A minibinder for virginiamycin B lyase

The target is virginiamycin B lyase: MNPPRTPPFSPLRPARRAARVLAGLLTLMLTLAGCTGTHRTAVPETSATSATSRPPRTIELPGNSWPRELAMAPDGTLWVVESSIGFLASISPSGRVTQHHLTDALHAPSLDPGYLTIATDGSVWFSCALDIGRITPDGTVRLFHDPPLVYGSPDTITAGSDGSVWYGGTTADGWRLVHITAKLVTSHISVPLHQFGPHITGLAFGPGERLWFTSSPIGNERGEVGYADSHGHTRIWTTDDPFLGPIVPGPDGALWFAERAAIGRITSSGSISYHRAPKMKYTGGLVSGPGNALWFTTSTSLGRITTTGTITLWPIPGARELTDLVYDAHRHGFWVADAEAAVLRWAPLPP

The starting binder is: MKKKYTDEELKEAVLEVLDEIVEEFDEVEEEGGDLEEFLEEALERLLEEFTKEQLIEFFRRNLGKLEHEQPYDKKVHLAKYFKAMAYR

In silico complex, binder last:
């Protein structure tokens, strides 16, 4: 495969590294302090529902909602795309569900939220129709229309560690990786993907400030995994399955990505390995998490893959069709979207 | 031309037209034809059969489920393309 043309851009820092670990440690310290018998009125004396209670086994959503995309904000709020009814919902740490009807706030005729991420400032960024939307922590909602997209909705979106976001989309001049800085300044680069039918299914920062992506192009017998760097250089490799899911950095410095029946691993130099288990069929989510491992879902199970490639599956009781997950470091477990049941399920961290 | 449909009738009707478009897409692709021109003409045909509002409702209700169930299906990928065009 020929390397693509070098795009011009000024990418920023890799997303997410420090914030996840710090939040988990803070929760543990607060818990231990309360358990040791010292008076805890100086730390957040949690409401009885947030600090002293276990997570509920399920959080119910509207019956036809088809929850598909999850993210957790630093304050413990969950955000979910209710893809079949076209809303975003937020769930407070106490389990209170709020349905966000954004069409009025945006003076827009229709929203169709698809993908979402949480930026480091707590803002919720989401794809909708041909635009990117942003909800600030104080509730201000805004759409971003630049660059104008013509042949595709925005693809997946990811947050940078510097408060920025990145997403993919097709413009009149081809497919672009788009960058919106923390100061809301937009720039974009071209990446030499197929002009029609590329679906960027994953986007994540890896080592060296490289923005990695996965693509499932129409009519191609192979998927593509690649990156763009801060100097506009791109590298693209083909995969053994035309379907690719999300991509995330692993604790081992490699990038890990999902396929229909395997979890792939790619090094920064492009060495790819594929890891399978009997009866594994990936359905959603891929997150770095506890145990030096990556976590994902099948239709009815929580999955884990270690950095050595060992896959273990744990059935989730009552699951009907799982579509995504997030790690809750405060409570040591996963929230898992069950799209067919229209609930979020709590899955404690397995032993 | 612009029939009133129940949600399930709309889903079935749109999927039937998309199936036809996929078959024609495969023929154009196999013959080395102009895929961009074909897709623009195919969108015009969708808009002759369905209102913009009907297509948007189909996409909202069904596309996420279809993509989840058939994650690499040409019909689903073409529907994503047409979804973007319908919001224009």
């Amino acid at each position: 495969m020929n390397p693509p043309r070098t795009p011009p851009f000024s990418p920023l820092r890799p997303a997410r590294r420090a914030a996840r670990v710090l939040a988990g440690l803070l929760t543990l310290m607060l818990t231990l302090a309360g358990c040791t018998g010292t008076h805890r009125t100086a730390v957040p004396e949690t409401s009885a529902t947030s600090a002293t209670s276990r997570p509920p086994r399920t959080i119910e959503l509207p019956g036809n909602s088809w929850p598909r995309e999850l993210a957790m904000a630093p304050d413990g709020t969950l955000w979910v795309v209710e893809s079949s009814i076209g809303f975003l919902a937020s769930i407070s740490p106490s389990g209170r569900v709020t349905q966000h009807h954004l069409t009025d706030a945006l003076h827009a005729p229709s929203l169709d939220p698809g993908y979402l991420t949480i930026a480091t400032d707590g803002s919720v960024w989401f794809s909708c129709a041909l635009d990117i939307g942003r909800i600030t922590p104080d509730g201000t909602v805004r759409l971003f229309h630049d660059p104008p997209l013509v042949y595709g909705s925005p693809d997946t979106i990811t947050a940078g560690s510097d408060g920025s976001v990145w997403y993919g989309g097709t413009t009149a001049d081809g497919w672009r990786l788009v960058h919106i800085t923390a100061k809301l300044v937009t720039s974009h680069i071209s990446v030499p993907l197929h002009q029609f039918g590329p679906h960027i299914t994953g986007l994540a920062f890896g080592p060296g400030e490289r923005l990695w992506f996965t693509s499932s192009p129409i009519g191609n017998e192979r998927g593509e995994v690649g990156y763009a760097d801060s100097h506009g250089h791109t590298r693209i490799w083909t995969t053994d399955d035309p379907f690719l899911g999300p991509i995330v950095p692993g604790p081992d410095g490699a990038l890990w990505f999902a396929e229909r029946a395997a979890i792939g691993r790619i090094t920064s130099s492009g060495s790819i390995s594929y890891h399978r288990a009997p009866k594994m069929k990936y359905t959603g989510g891929l997150v770095s998490g506890p145990g030096n491992a990556l976590w994902f879902t099948t239709s009815t199970s929580l999955g884990r893959i270690t950095t050595t490639g060992t896959i273990t599956l744990w059935p989730i009781p009552g699951a009907r069709e799982l579509t995504d997950l997030v790690y809750d470091a405060h409570r040591h477990g996963f929230w898992v979207a069950d799209a067919e049941a229209a609930v979020l399920r709590w899955a404690p961290l397995p032993p | 031309m612009k029939k009133k449909y129940t949600d399930e009738e709309l889903k079935e009707a749109v999927l039937e037209v998309l199936d036809e478009i996929v078959e024609e897409f495969d023929e154009v692709e196999e013959e080395g034809g102009d895929l961009e021109e074909f897709l623009e003409e195919a969108l015009e045909r969708l808009l002759e059969e369905f209102t913009k509002e009907q297509l948007i409702e189909f996409f909202r209700r069904n596309l996420g489920k279809l993509e989840h169930e058939q994650p690499y299906d040409k019909k689903v990928h073409l529907a994503k393309y047409f979804k973007a065009m319908a919001y224009r």

Every structure and outcome here is a computer prediction, and none is a laboratory measurement.

With lysine 65 to glutamine and histidine 68 to arginine, the binder is predicted to grip the target far worse. In the starting design, both positions touch target Trp66, and binder His68 also meets target Thr283 and Thr323 and hydrogen-bonds to Glu321. The mutant has no reliable placement. Arginine may fit this niche poorly, though the replacements are not separated.

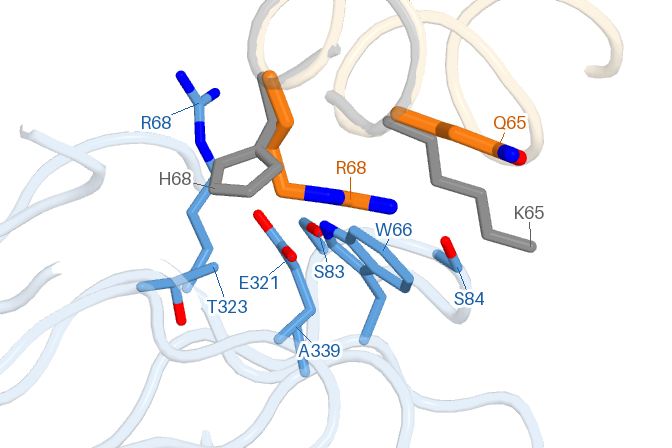
Lysine 65 to glutamine and histidine 68 to arginine on the earlier pose, with old side chains gray, new ones orange and target residues, including Trp66 and Glu321, blue. Only one of the repeated predictions is pictured each time, with dashes for its possible hydrogen bonds; the discussion ignores those that don't recur across predictions.

Put simply, glutamate 67 to lysine with tyrosine 87 to tryptophan makes the modelled binder stick less tightly. Position 67 trades a salt bridge with target Arg68 for a nearby like charge, which probably repels it. The binder shifts, and its Trp87 keeps target Ala129 but exchanges Leu130 for Ser110, Leu111 and Asp112.

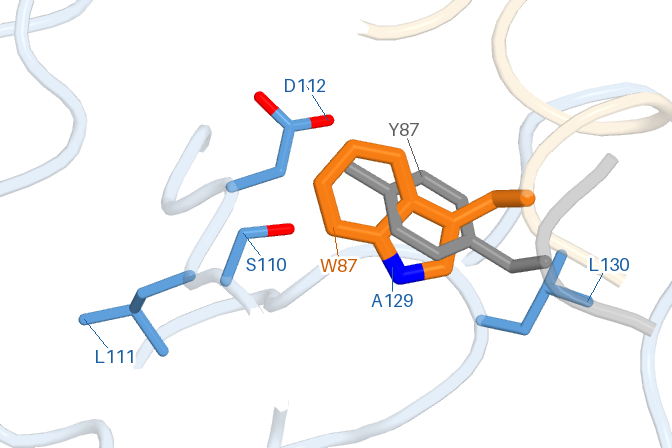
Tyrosine 87 to tryptophan, with target Ser110, Asp112, Ala129 and Leu130.

For glutamate 67 to glutamine with histidine 68 to arginine, computed affinity falls far below the running best. No dependable pose emerges. The mutant gives up the charge that pairs with target Arg68 and the ring that bonds to target Glu321, and either loss could matter.

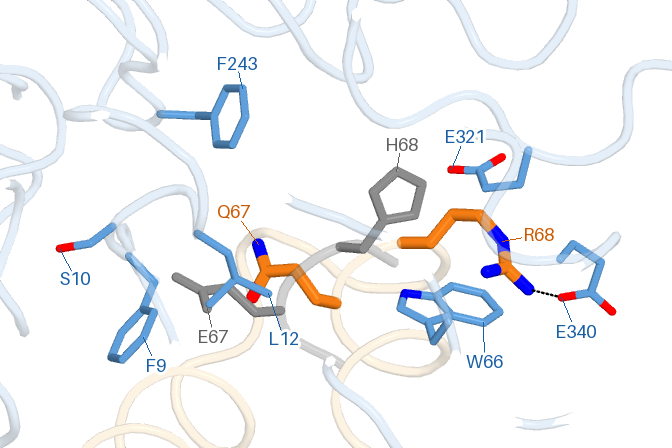
Glutamate 67 to glutamine and histidine 68 to arginine, with target Trp66, Phe243 and Glu321.

For glutamate 67 to tyrosine with tyrosine 81 to phenylalanine, the predicted binding outlook is strongly negative. The binder cannot be placed with confidence. Phenylalanine retains a ring that could lie against target Tyr151, so removal of the salt bridge to target Arg68 seems the likelier cause.

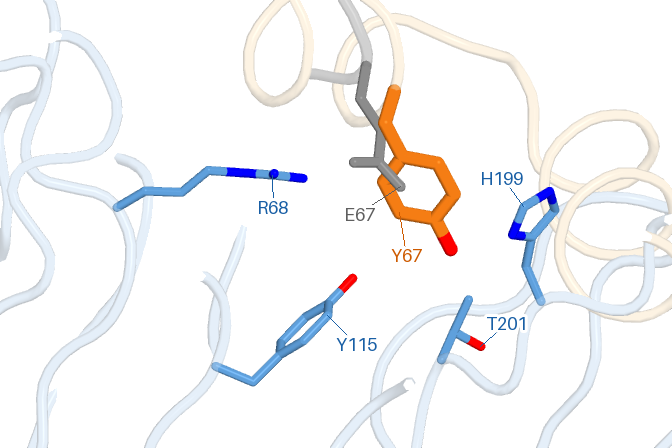
Glutamate 67 to tyrosine on the earlier pose, with target Arg68 and Tyr115.

With glutamate 36 to valine and histidine 77 to threonine, the predicted grip is about the same. Binder Val36 keeps target Phe196 and adds Tyr151, while the smaller Thr77 keeps target Ile218 but loses His199. Binder Arg88 gains contacts with target Leu130 and Val150, perhaps offsetting the losses. Neither replacement is kept.

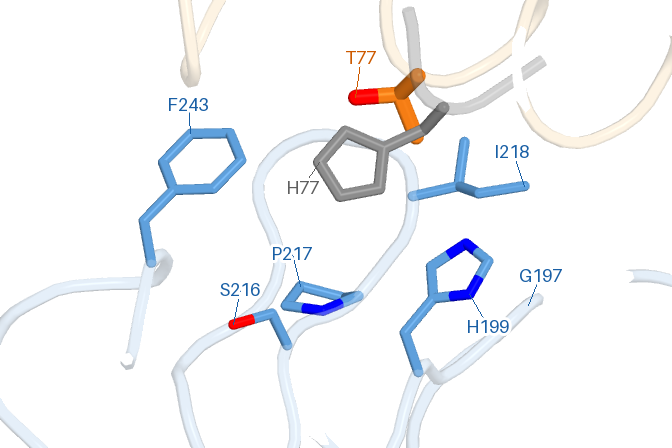
Histidine 77 to threonine, with target His199 and Ile218.

Tyrosine 81 to histidine with alanine 84 to valine leaves the modelled binder sticking much as before. Binder His81 still touches target Tyr151 and hydrogen-bonds to the backbone of Val150 and Gly152. Position 84 moves from target Tyr151 and Gly152 to Leu130. The new bonds bring no net advantage, and the starting design remains the running best.

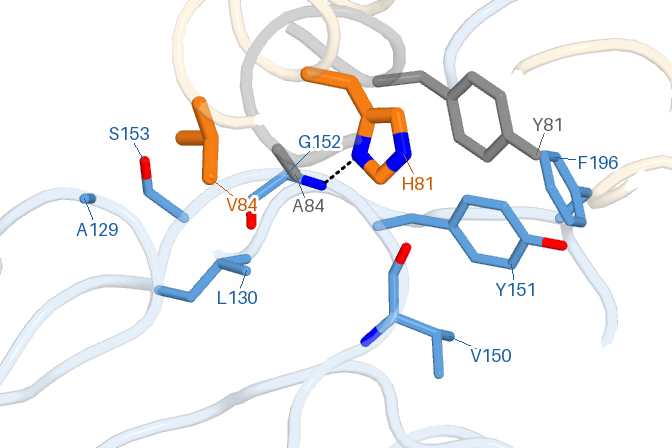
Tyrosine 81 to histidine and alanine 84 to valine, with target Leu130, Val150, Tyr151 and Gly152.

For arginine 60 to histidine with tyrosine 87 to tryptophan, computed affinity declines. Binder Arg60 lies against target Ile85 and Gly86, whereas the shorter histidine only grazes that area. Binder Trp87 leaves target Ala129 and Leu130. The pose moves and hydrogen bonds to target Ser84 and His199 disappear, suggesting a wider loosening.

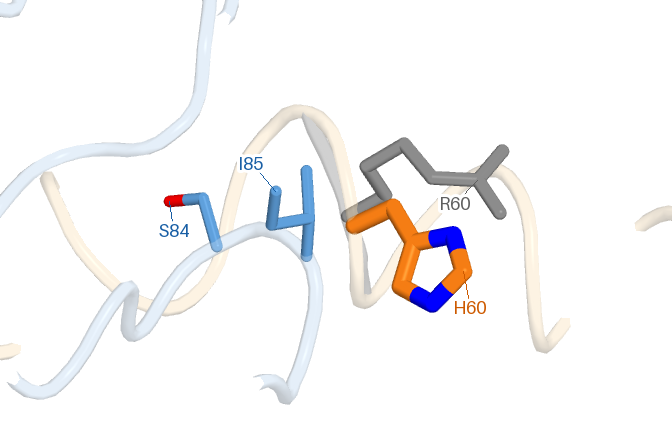
Arginine 60 to histidine, with the old binder laid onto the new pose, beside target Ser84 and Ile85.

For glutamate 40 to aspartate with arginine 61 to tyrosine, the predicted binding outlook is negative. Position 40 has no lasting target contact in either form, so position 61 is the likelier cause. Its backbone hydrogen bond to target Ser84 gives way to contact with target Asn64 as the binder shifts.

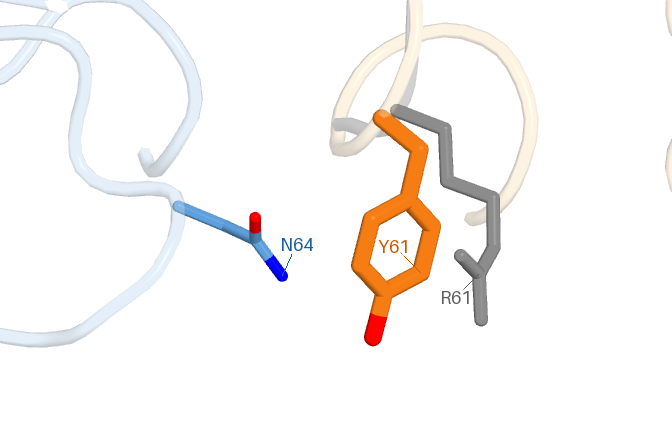
Arginine 61 to tyrosine, with the old binder laid onto the new pose, beside target Asn64.

With glutamate 36 to isoleucine and proline 71 to aspartate, the binder is expected to grip about as well as before. Binder Ile36 still meets target Phe196. In a shifted pose, Asp71 lacks proline's contact with target Phe243 and only brushes Arg260. Both positions appear tolerant, but the mutant is not carried forward.

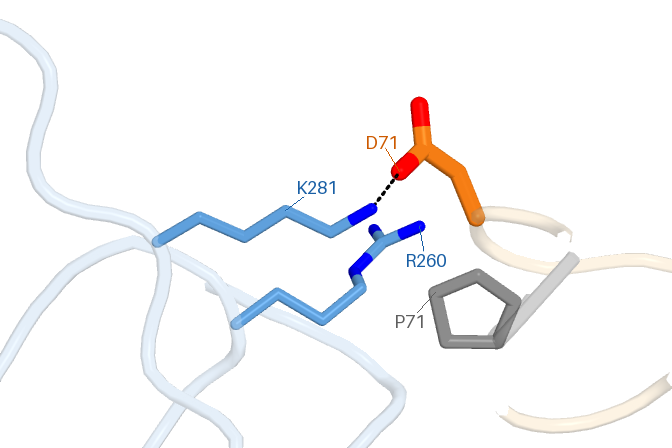
Proline 71 to aspartate, with the old binder laid onto the new pose, beside target Arg260 and Lys281.

Put simply, glutamate 67 to aspartate with leucine 78 to arginine makes the modelled binder stick far less tightly. No trustworthy pose results. Aspartate keeps the charge but may be too short to reach target Arg68. Alternatively, a charge at position 78, where leucine skims target Ile218, may be disruptive.

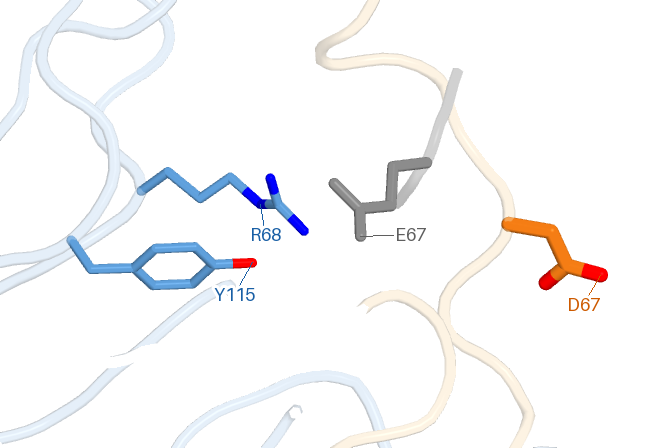
Glutamate 67 to aspartate on the earlier pose, with target Arg68 and Tyr115.

For glycine 64 to glutamine, histidine 77 to tyrosine and methionine 85 to histidine, computed affinity is on par with the running best. Binder Gln64 reaches target Trp66 and Ser83 and hydrogen-bonds to Arg68. Position 77 trades target His199 for Tyr151, and position 85 trades target Tyr151 for Leu130. The shifted pose loses hydrogen bonds to target Ser84 and His199, possibly cancelling the gains. Nothing is kept.

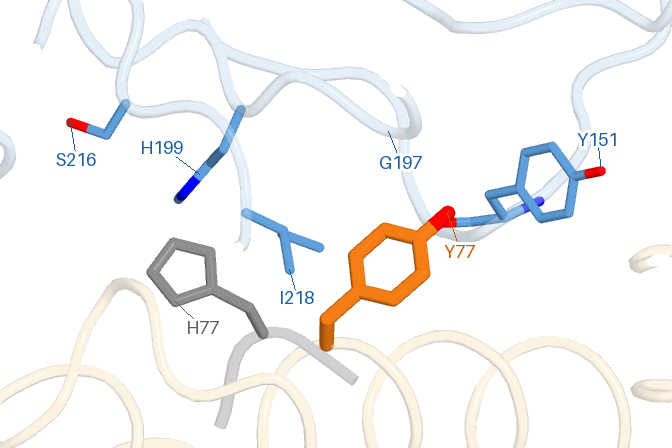
Histidine 77 to tyrosine, with target Tyr151, His199 and Ile218.

For arginine 61 to asparagine with histidine 77 to tyrosine, the predicted binding outlook is negative. Binder Asn61 scarcely reaches target Ser84, and Tyr77 holds target Ile218 without His199. Both mutants replacing Arg61 fare worse, which hints that arginine is useful there, although neither isolates it.

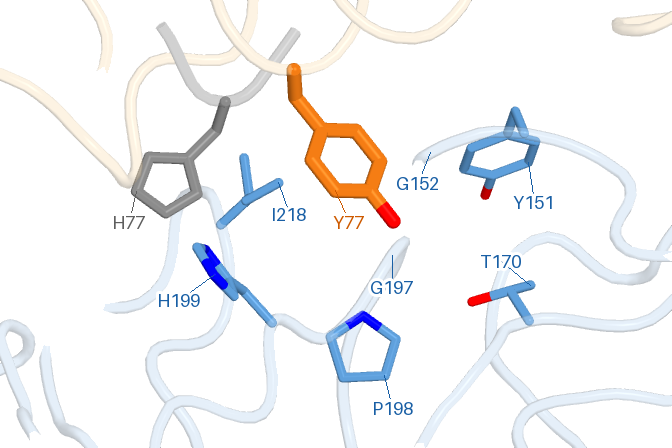
Histidine 77 to tyrosine, with target Gly197, Pro198, His199 and Ile218.

With glutamate 67 to valine and arginine 88 to tyrosine, the predicted grip is far worse. The mutant finds no convincing placement. Binder Arg88 only skims target Leu130 and Val150 to begin with, so the probable cause is that valine cannot form a salt bridge with target Arg68.

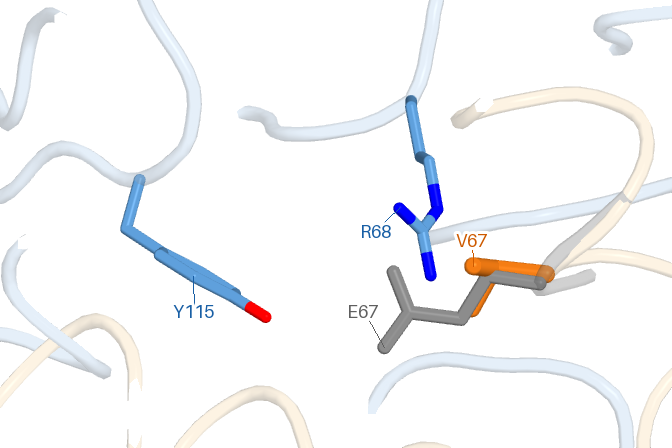
Glutamate 67 to valine on the earlier pose, with target Arg68 and Tyr115.

Together, glutamate 29 to lysine, glutamate 57 to phenylalanine and lysine 74 to proline make the modelled binder stick more tightly. None of the new residues touches the target steadily, and position 74 loses target Ile218, so their own contacts do not explain it. The effect may be indirect: binder Arg60 gains a salt bridge with target Asp112, and binder Arg61 and His68 gain hydrogen bonds to target Ser84 and Arg260, respectively. This mutant becomes the running best.

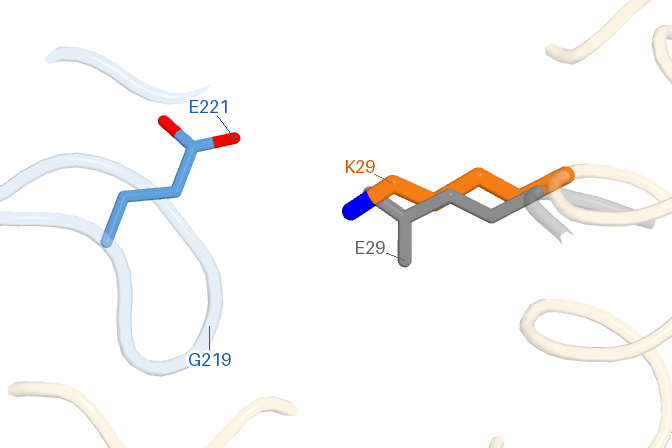
Glutamate 29 to lysine, with target Gly219 and Glu221.

For leucine 43 to tyrosine with glycine 64 to alanine, computed affinity improves over the running best. Position 43 makes no steady target contact. Binder Ala64 rests against target Arg68 in place of glycine's backbone hydrogen bond, and alanine may also steady the helix. The pose shifts, adding a hydrogen bond from binder Tyr72 to target Asp241 while losing, among other contacts, binder Arg60's new salt bridge. Both replacements are kept.

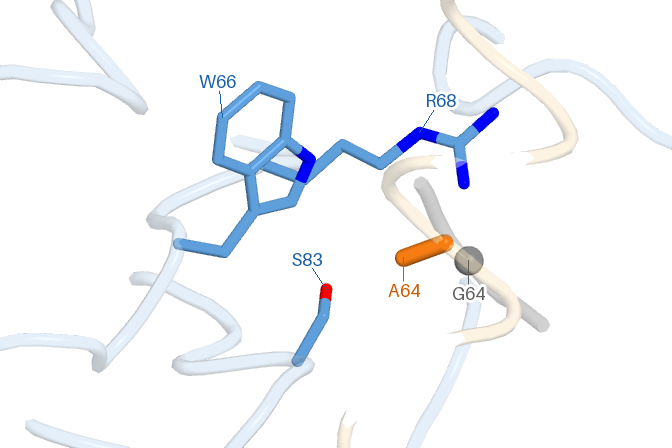
Glycine 64 to alanine, with target Trp66, Arg68 and Ser83.

For histidine 68 to lysine with histidine 77 to arginine, the predicted binding outlook is negative. Binder Lys68 touches target Glu321 but loses the hydrogen bond to it and the contacts with Trp66, Thr283 and Thr323. In the altered pose, binder Arg77 bonds to the backbone of target Pro217 and Pro242, apparently too little to make up for the lost ring at 68. The mutant is dropped.

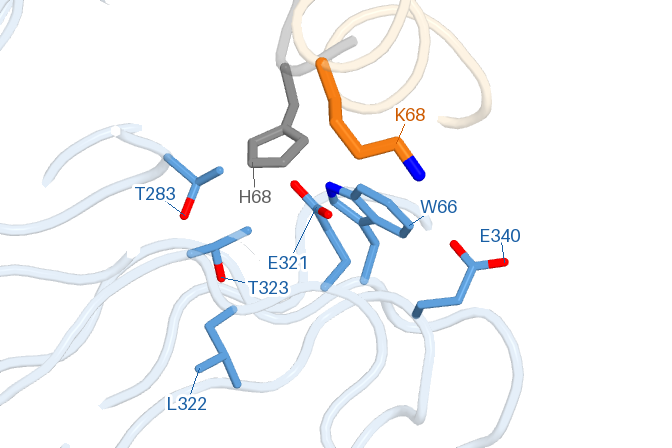
Histidine 68 to lysine, with target Trp66, Thr283, Glu321 and Thr323.

With glutamate 36 to proline and phenylalanine 82 to leucine, the binder is predicted to grip better. Binder Pro36 stays against target Tyr151 without glutamate's hydrogen bond, and position 82 has no persistent target contact. Binder Phe25 now meets target Ile218, while binder Lys29 meets target Phe196 and bonds to the backbone of Gly219. The pair may help the first helix settle against the target, and both are carried forward.

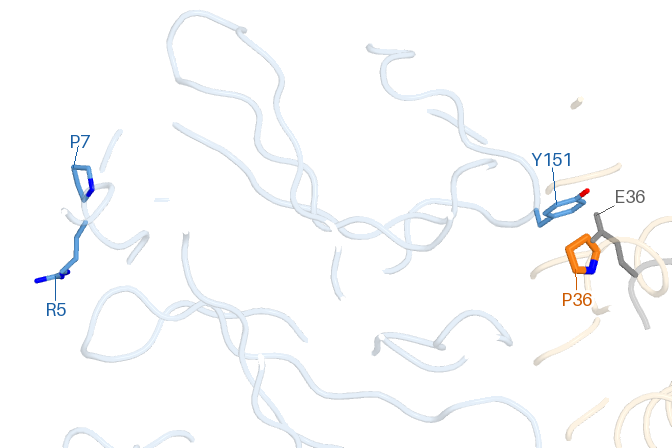
Glutamate 36 to proline, with target Arg5, Pro7 and Tyr151.

The overall best design carries Lys29, Pro36, Tyr43, Phe57, Ala64, Pro74 and Leu82. It is predicted to bind far better than the start, with a confidently modelled interface. Its sequence is: MKKKYTDEELKEAVLEVLDEIVEEFDEVKEEGGDLPEFLEEAYERLLEEFTKEQLIFFFRRNLAKLEHEQPYDPKVHLAKYLKAMAYR

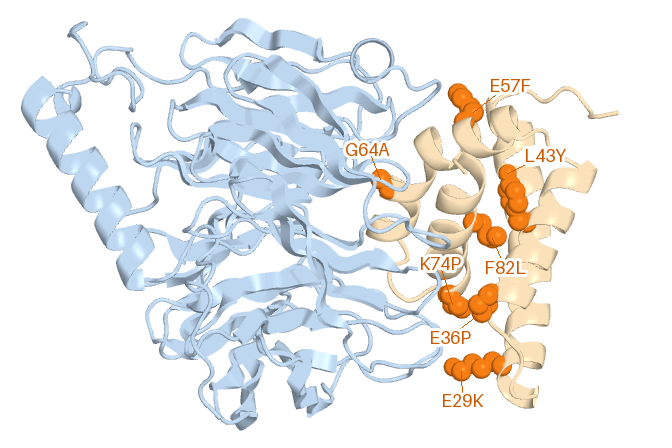
The final complex, with the target pale blue, the binder pale orange and side chains that differ from the start as orange spheres.

The predictions favor a binder anchored by its third helix, with glutamate at 67 to pair with target Arg68 and histidine at 68 to fit among target Trp66, Thr283, Glu321 and Thr323. They also favor arginines at 60 and 61, beside target Ser84, Ile85 and Gly86. In the best design, binder Tyr72, Tyr81 and Tyr87 lay rings against target Phe243, Tyr151 and Ala129, respectively, while binder Lys80 bonds to target His199 and Lys83 pairs with target Asp112. Of these, positions 72, 80 and 83 are untested.

Binder positions 36, 71, 77, 81 and 84 appear to accept some change. The predicted gains come with alanine at 64, prolines at 36 and 74, and replacements with little direct contact, always in groups, so none earns sole credit. The predictions argue against replacing binder Glu67, His68, Arg60 or Arg61, and against tryptophan at 87, though each of those changes is likewise seen only alongside another.